# Residue replacements in a nanobody directed at the Act acyl carrier protein

Target, the Streptomyces Act minimal polyketide synthase acyl carrier protein: MAEFGQAELEEIMRQSMGEDEPVDLSAQDTRTFEELGYDSLAVLEVVNRIARTYEVQLPEEELAEVKTPIGLLAFVKERLRAAA

Starting nanobody (VHH), numbered sequentially along the chain: QVQLVESGGGLVQAGGSLRLSCAVSGRIPSGYLPGWFRQAPGKEREFVATISWRSGRTLYADSVKGRFTISRDTAKNMVFLQMNSLKIEDTALYYCAVLVILAVGDRPYSYTVDYWGQGTQVTVSS

This is the structural model for those sequences.
């Protein structure tokens, strides 16, 4: 099973918006999904792809404050580590 | 501010087709989606379909999937709902809406609607 990290998140985000432009996040990127041009459907697709691919549960109540890709990255990595 | 004006409702025979239009006045806020909801008599308002304004990706309620097609024309600032193979149970007041889908791990999806149109009546007869 491939490990989940920034490169994997960037690829999922690229696929969610179509395959026209690479996603290039800095390690401390503070931009929100909205600021990056992701509408709520695109964000839902990202979250669902992660949940399916890495077999992790991402309930809305725990994601409610996660507005940025870097925040989502940290949240998912913590859940995967806790499950190990 | 966003204003939404629906048109195209009417009486149609079961098995028939009807196309709804929604004229969008103003700019849809970043992160938001245009879409359609409906309310049958005595029922709660329910989600029908939504479309990403930029990418054109779509999401449909299961009850209409394969029969209804949402589309948009960004140059004309319009959203459409093509309804085919209509059934009596599709009878409802149809609303254009501007919404945010809330990310959830399970179905059904949650959403928040910030703007509603006035509604257009669709009546399907036998």
């Amino acid at each position: 099973m491939a490990e989940f990290g920034q490169a994997e998140l960037e690829e999922i985000m690229r696929q969610s918006m179509g395959e026209d432009e690479p996603v290039d996040l800095s390690a401390q990127d503070t931009r929100t999904f909205e600021e990056l041009g992701y509408d709520s459907l695109a964000v839902l697709e990202v979250v669902n792809r992660i949940a399916r691919t890495y077999e992790v549960q991402l309930p809305e109540e725990e994601l409610a404050e996660v507005k940025t890709p870097i925040g989502l990255l940290a949240f998912v990595k913590e859940r995967l580590r806790a499950a190990a | 501010q966003v204003q939404l004006v629906e048109s195209g409702g009417g009486l149609v025979q079961a098995g028939g087709s009807l196309r709804l239009s929604c004229a969008v006045s103003g700019r849809i806020p970043s992160g938001y989606l245009p879409g359609w909801f409906r309310q049958a008599p005595g029922k709660e308002r329910e989600f029908v379909a939504t479309i990403s304004w930029r990418s054109g990706r779509t999401l449909y309620a299961d009850s209409v999937k394969g029969r209804f097609t949402i589309s948009r024309d960004t140059a004309k600032n319009m959203v459409f709902l093509q309804m085919n193979s209509l059934k009596i149970e599709d009878t409802a007041l149809y609303y254009c809406a501007v919404l945010v889908i809330l990310a959830v791990g399970d179905r059904p999806y949650s959403y928040t609607v910030d703007y509603w149109g006035q509604g257009t009546q669709v009546t399907v007869s036998s």

The target site combined helix residues, including Ser40, Leu41, Leu44 and Glu60, with loop segments spanning Gly37 to Asp39 and Val56 to Pro59. All structures and outcomes here came from computation, not from measurement. Each variant was built on and compared with the best design so far, called the template. The first template was the starting nanobody, which could not be placed reliably on the target.

## S30R

S30R rendered the binder neither more nor less potent in the prediction. A long, positively charged side chain in CDR1 left the binding orientation unresolved, and the template was kept.

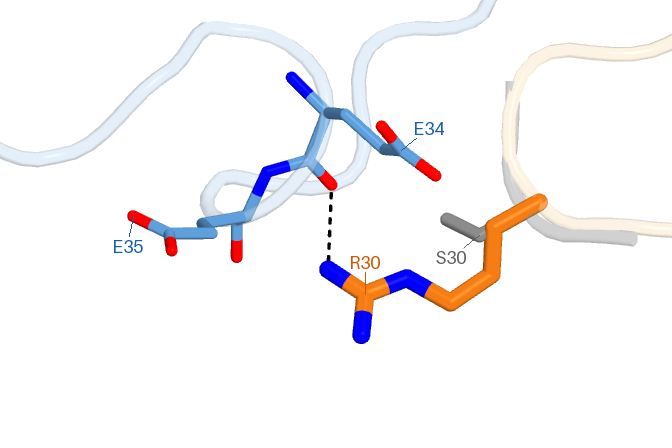
S30R near target Glu34 and Glu35, with the old side chain gray, the new one orange and target residues blue. These views use one predicted model apiece and draw its polar contacts as dashes; the description keeps to bonds found in a majority of the models.

## Y109F

With Y109F, predicted affinity stayed where it was. This CDR3 replacement removed a hydroxyl and kept the ring, but neither form docked reliably, so it revealed little and was not adopted.

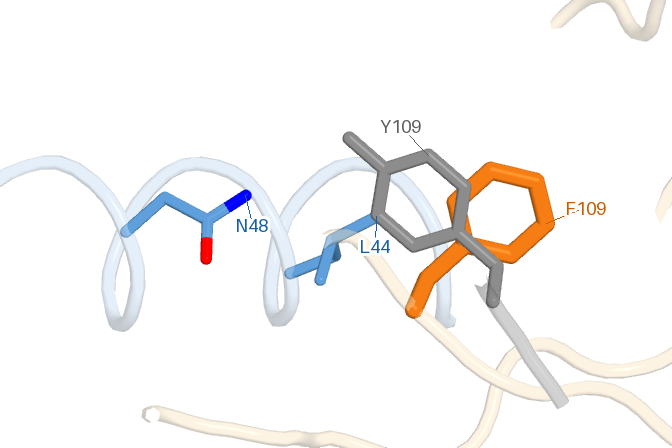
Y109F with target Leu44 and Asn48.

## L33R

The L33R variant was predicted to be a worse binder than the template and was discarded. It exchanged a hydrophobic CDR1 residue for a charged one, but no dependable model was available to explain the decline.

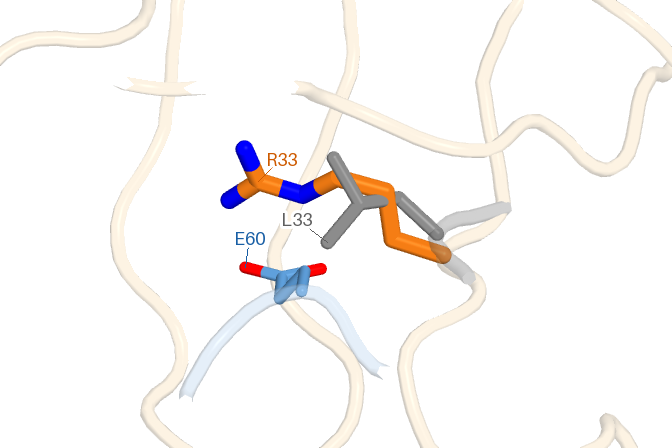
L33R with target Glu60, the old binder overlaid on the new pose.

## G105S

G105S was likely beneficial for binding, according to the prediction, and a defined complex emerged. Ser105 in CDR3 packed against target Leu58 and hydrogen-bonded to its backbone through both main chain and side chain. Serine adds a hydroxyl and is less flexible than glycine, which may have anchored CDR3 against this target loop. The variant became the template.

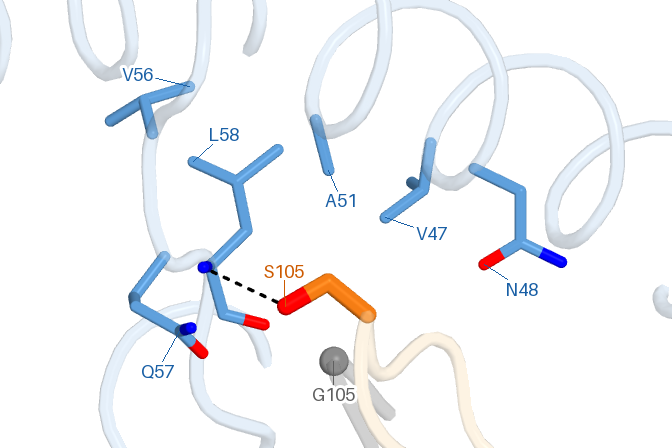
G105S with target Val56, Gln57 and Leu58.

## S30F + Y109N

Grafting S30F + Y109N onto the template loosened its predicted grip. Binder Ser30 had rested against target Glu34, while binder Tyr109 had packed on target Leu44 and Asn48 and hydrogen-bonded to the latter. The variant no longer had a well-defined orientation and was dropped, with neither replacement separately accountable.

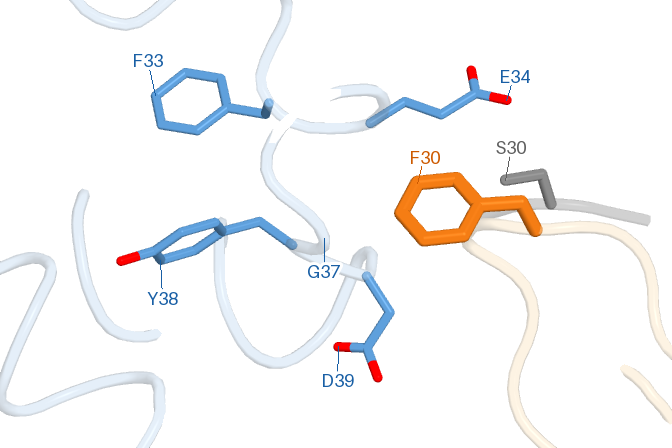
S30F with target Glu34, Tyr38 and Asp39.

## G31Y + L33V

G31Y + L33V, both in CDR1, rendered the binder more potent in the prediction. Gly31 had offered only backbone hydrogen bonds to target Ser40. Tyr31 kept these and also packed against target Glu34, Tyr38, Asp39, Ser40 and Val43. Val33 retained the contact that Leu33 had made with target Asp39 but lost that with Leu41. The ring plausibly covered unused surface, although its contribution was not isolated. Both replacements entered the template.

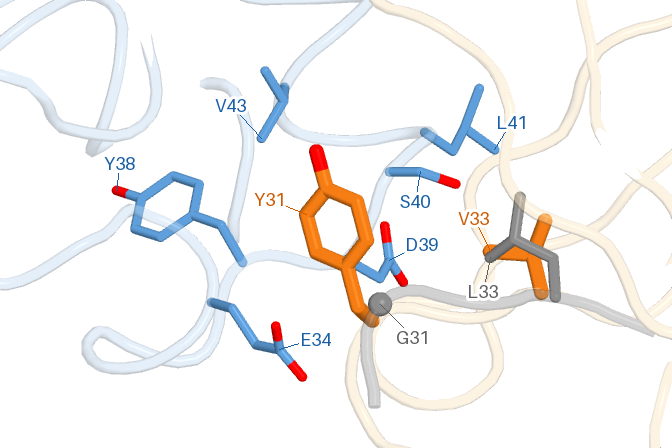
G31Y + L33V with target Tyr38, Asp39, Ser40 and Leu41.

## V33Q + S105R

With V33Q + S105R, predicted affinity fell. Binder Gln33 traded packing on target Asp39 for a hydrogen bond to Ser40. Binder Arg105 still bonded to the backbone of target Leu58, but without serine's packing or main-chain pairing.

Binder Tyr31 also lost a backbone bond to target Ser40, and the binder's Ile101 and Ser110 lost contacts with target Leu41 and Glu60, respectively. New interactions, including a salt bridge from binder Arg54 to target Glu19, apparently did not compensate. The pair was rejected.

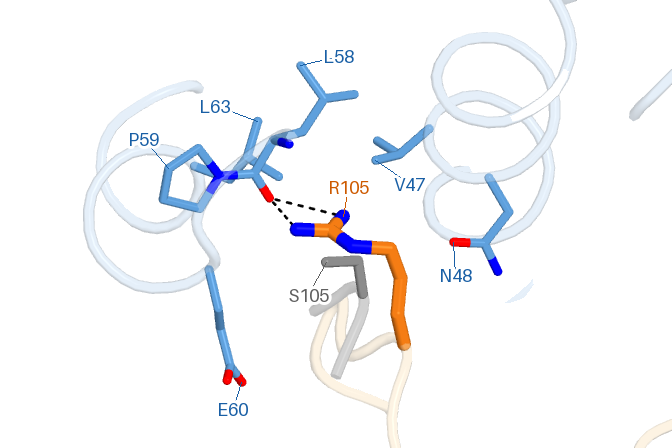
S105R with target Leu58, Pro59 and Glu60, the old binder overlaid on the new pose.

## Y109M

The Y109M variant was predicted to bind about as well as the template, which was retained. Met109 only grazed target Leu44, where tyrosine had packed, and binder Ser110 lost its hydrogen bond to target Glu60. New packing of binder Arg57 on target Ser16 and binder Ile101 on target Ser40 may have offset these losses.

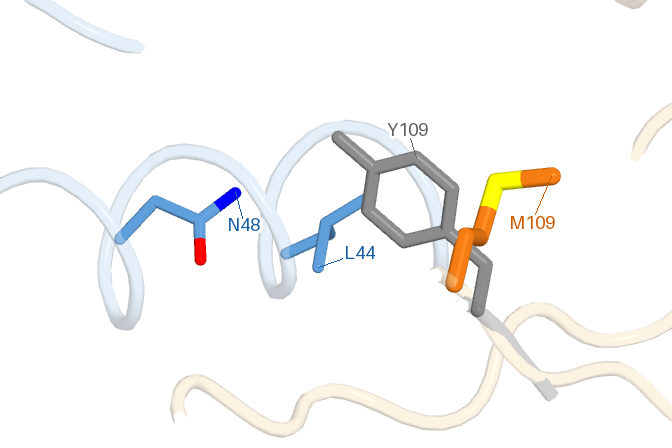
Y109M with target Leu44 and Asn48.

## V104A

V104A was likely highly beneficial, giving a large gain in predicted binding. Both valine and alanine at this CDR3 position packed on target Glu60. The new contacts lay elsewhere: binder Arg57 packed on target Ser16, and binder Tyr109 hydrogen-bonded to target Asn48. Removing a branched side chain may have let the loop settle more comfortably, though the contacts hardly explained so large an effect. This variant became the template.

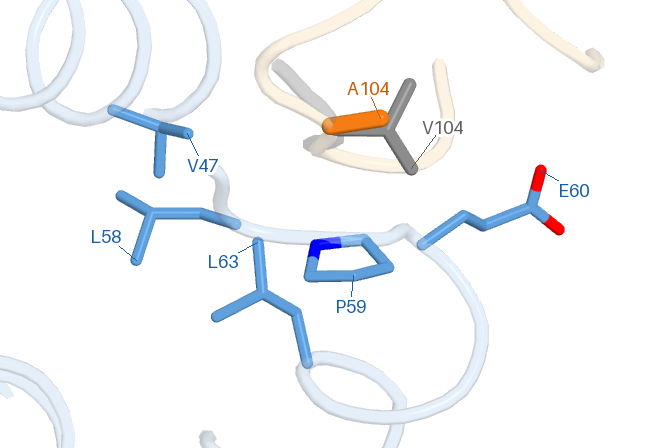
V104A with target Leu58, Glu60 and Leu63.

## S30A + V100R

Grafting S30A + V100R onto the template weakened its predicted hold. Binder Ala30 lost serine's hydrogen bond to target Glu34 and only brushed Asp39. In CDR3, Arg100 made as little contact with target Ser40 as valine had, so its bulk and charge found no evident partner. The pair was not kept.

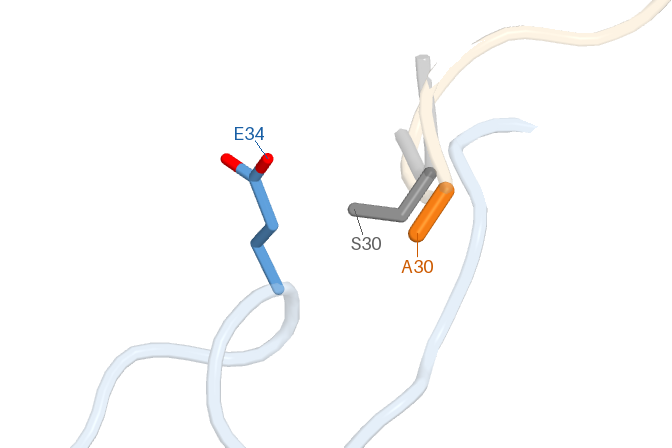
S30A with target Glu34.

## S30A

S30A alone rendered the binder neither more nor less potent in the prediction and was not adopted. Ala30 lay loosely beside target Glu34 and Asp39, and binder Arg57 stopped packing on target Ser16. The hydrogen bond from Ser30 thus appeared dispensable, implicating V100R in the preceding decline.

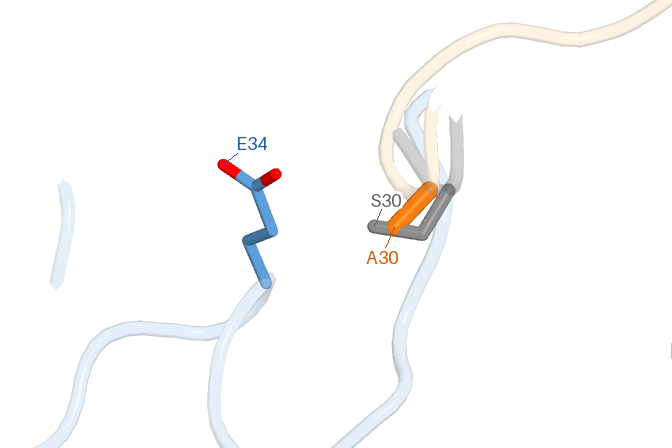
S30A alone, with target Glu34.

## P108T

With P108T, predicted affinity dropped, and proline was retained. Neither residue touched the target consistently, yet CDR3 contacts shifted. Binder Ser105 lost its main-chain pairing with target Leu58 and its packing on Gln57, and binder Ala104 left target Glu60. Binder Ala103 took up that contact, while Val100 and Ile101 packed on target Ser40. Proline's rigid ring probably helped to shape the loop.

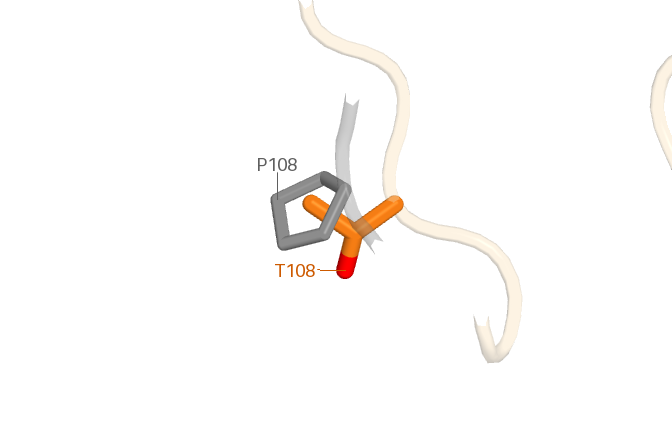
P108T, with no target residue near enough to be drawn.

## A103Q

The A103Q variant was predicted to be as good a binder as the template and did not replace it. Ala103 in CDR3 had sat lightly against target Val43, Leu44, Val47, Glu60 and Leu63. Glutamine packed on Val43, Leu44 and Leu63 and hydrogen-bonded to the target backbone at Ser40 and Leu44, while binder Ser105 lost contact with target Gln57. The cost of burying a polar amide may have cancelled the added contacts.

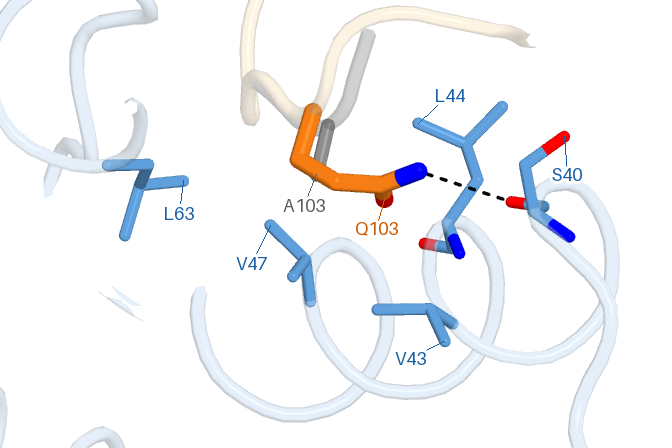
A103Q with target Ser40, Val43, Leu44 and Leu63.

## S110N

S110N was likely neutral for binding, by the prediction, and was not carried forward. Asn110 in CDR3 preserved serine's hydrogen bond to target Glu60 and added packing against it. Either small hydrogen-bond donor seemed to suit this carboxylate.

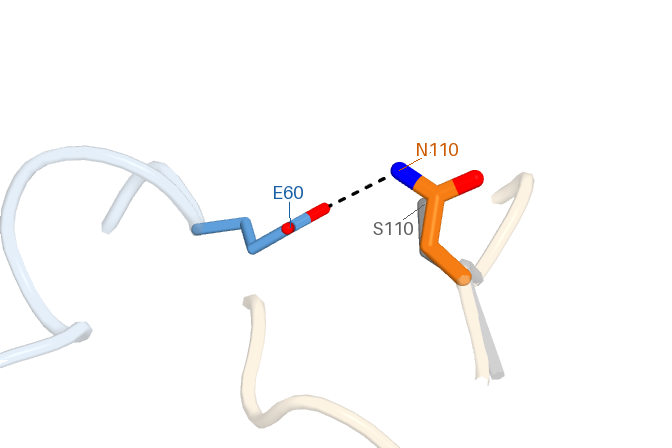
S110N with target Glu60.

## A103Q + D106G

Grafting A103Q + D106G onto the template loosened its predicted grip. Gln103 repeated its earlier contacts. Binder Asp106 had only skimmed target Gln57, whereas Gly106 formed a backbone hydrogen bond to target Asn48. Because A103Q alone was neutral, D106G was the probable cause, at least in this pairing, perhaps by making CDR3 too flexible. The template was unchanged.

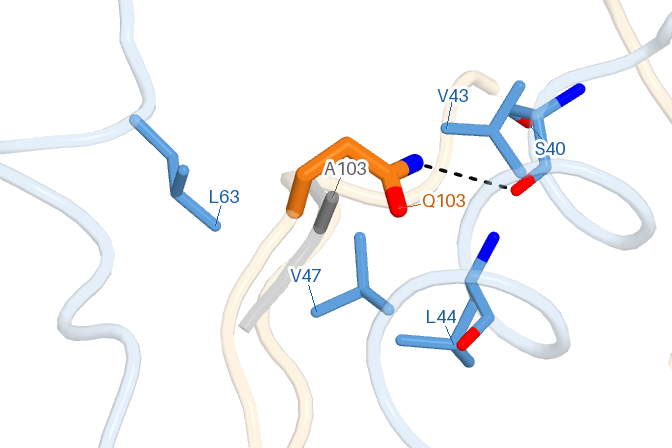
A103Q, from the paired variant, with target Val43, Leu44 and Leu63.

## S30T

S30T left the binder about equally potent in the prediction, and serine was kept. Thr30 packed on target Glu34 and Gly37 instead of hydrogen-bonding to Glu34. Loss of packing from binder Arg57 to target Ser16 and from binder Ser105 to target Gln57 carried no apparent net cost.

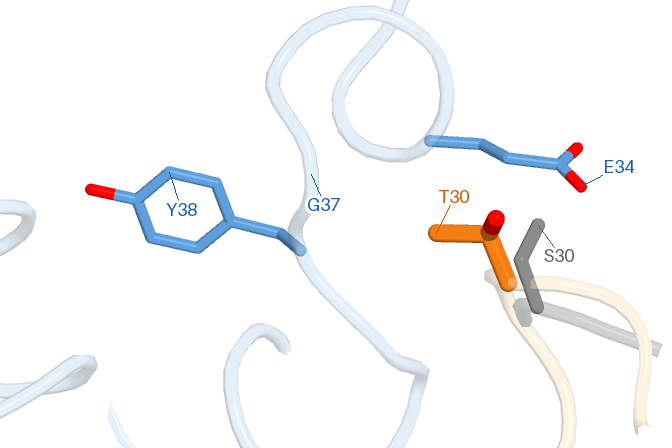
S30T with target Glu34, Gly37 and Tyr38.

## A103I

With A103I, predicted affinity fell, and the variant was set aside. Isoleucine packed on target Val43, Leu44, Val47 and Leu63, an apparently good hydrophobic match. Binder Ser105 lost target Gln57, but that had also happened in neutral variants. Since the longer glutamine was tolerated, branching near the backbone may have mattered more than size.

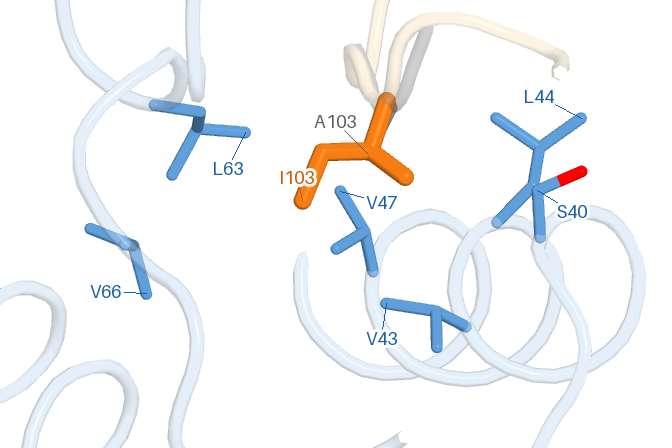
A103I with target Val43, Leu44, Val47 and Leu63.

## I101Y

The I101Y variant was a worse predicted binder than the template and was rejected. Tyr101 in CDR3 kept isoleucine's backbone hydrogen bond to target Ser40 and its packing on Leu41 and Leu44, adding packing on Ser40. However, CDR2 lost the bond from Arg57 to the target Gln15 backbone and the packing of Leu59 on target Leu41. The larger ring may have displaced CDR2, a cost not recovered by a new salt bridge from binder Arg107 to target Glu60.

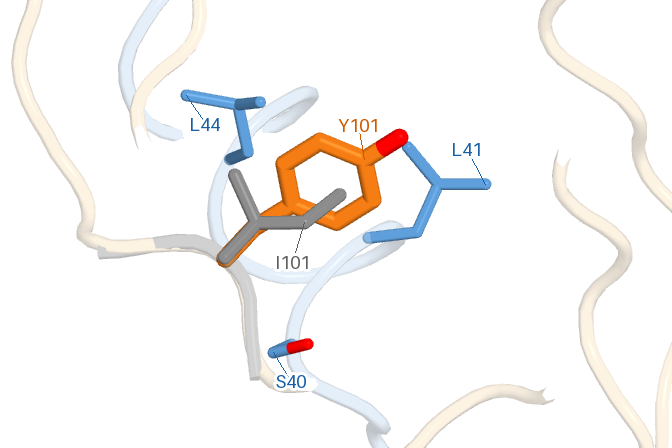
I101Y with target Ser40, Leu41 and Leu44.

## A103E

A103E was likely strongly detrimental, with a large loss in predicted binding. Glu103 made only marginal contact with target Leu44 and Glu60. Binder Ile101 lost target Leu41, and binder Ser105 lost both its main-chain pairing with target Leu58 and its contact with Gln57. As the similarly sized glutamine was tolerated, a negative charge beside hydrophobic residues and Glu60 was the probable cause. Alanine was retained.

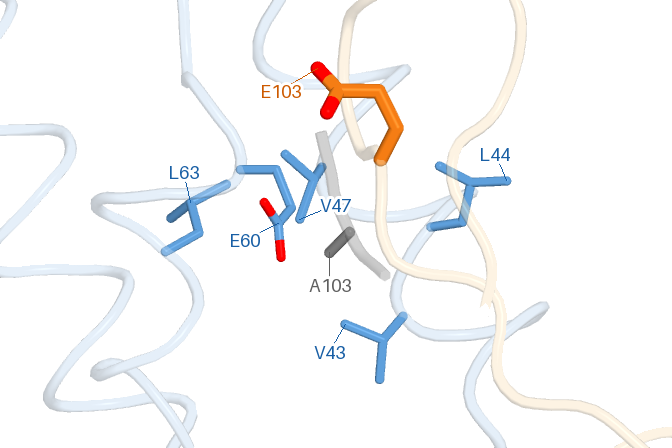
A103E with target Val43, Leu44, Val47, Glu60 and Leu63.

## Final design and interface preferences

The best design carried G31Y + L33V + V104A + G105S. It was predicted to bind far better than the starting nanobody, with a confidently modelled interface.

Final sequence: QVQLVESGGGLVQAGGSLRLSCAVSGRIPSYYVPGWFRQAPGKEREFVATISWRSGRTLYADSVKGRFTISRDTAKNMVFLQMNSLKIEDTALYYCAVLVILAASDRPYSYTVDYWGQGTQVTVSS

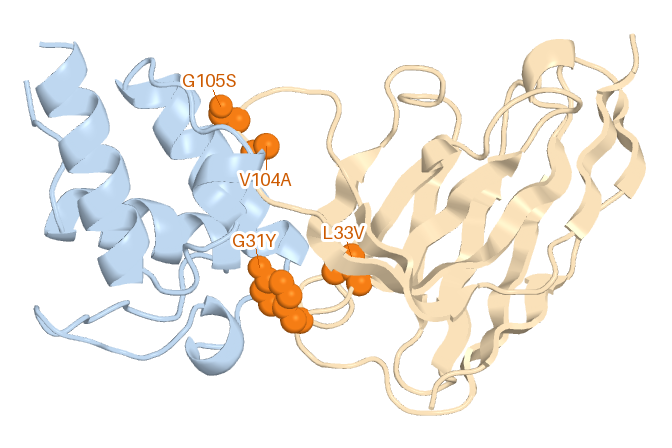
The final complex, with the target pale blue, the binder pale orange and side chains differing from the start as orange spheres.

The predictions favored a binder that gripped the target at Ser40 and Leu58 through backbone hydrogen bonds. In CDR1, aromatic Tyr31, introduced together with compact Val33, covered the surface around target Asp39 and Ser40. In CDR3, aliphatic Ile101 met target Leu41 and Leu44, small Ala104 fitted beside target Glu60, and Ser105 paired with target Leu58. CDR2 supported these contacts, with Thr50 and Leu59 on target Leu41, Ser52 bonded to target Asp39, and Arg57 bonded to the target backbone at Gln15 and Ser16.

Binder position 30 tolerated serine, alanine or threonine, 103 alanine or glutamine, and 110 serine or asparagine. Position 109 accepted methionine as well as tyrosine when tested. The predictions disfavored branched residues at 103 and 104, tyrosine at 101, removal of Pro108 and, above all, a negative charge at 103. Arginine at 100 and glycine at 106 were probably also unfavorable. Overall, they favored preserving the shape of CDR3 over adding side-chain contacts to it.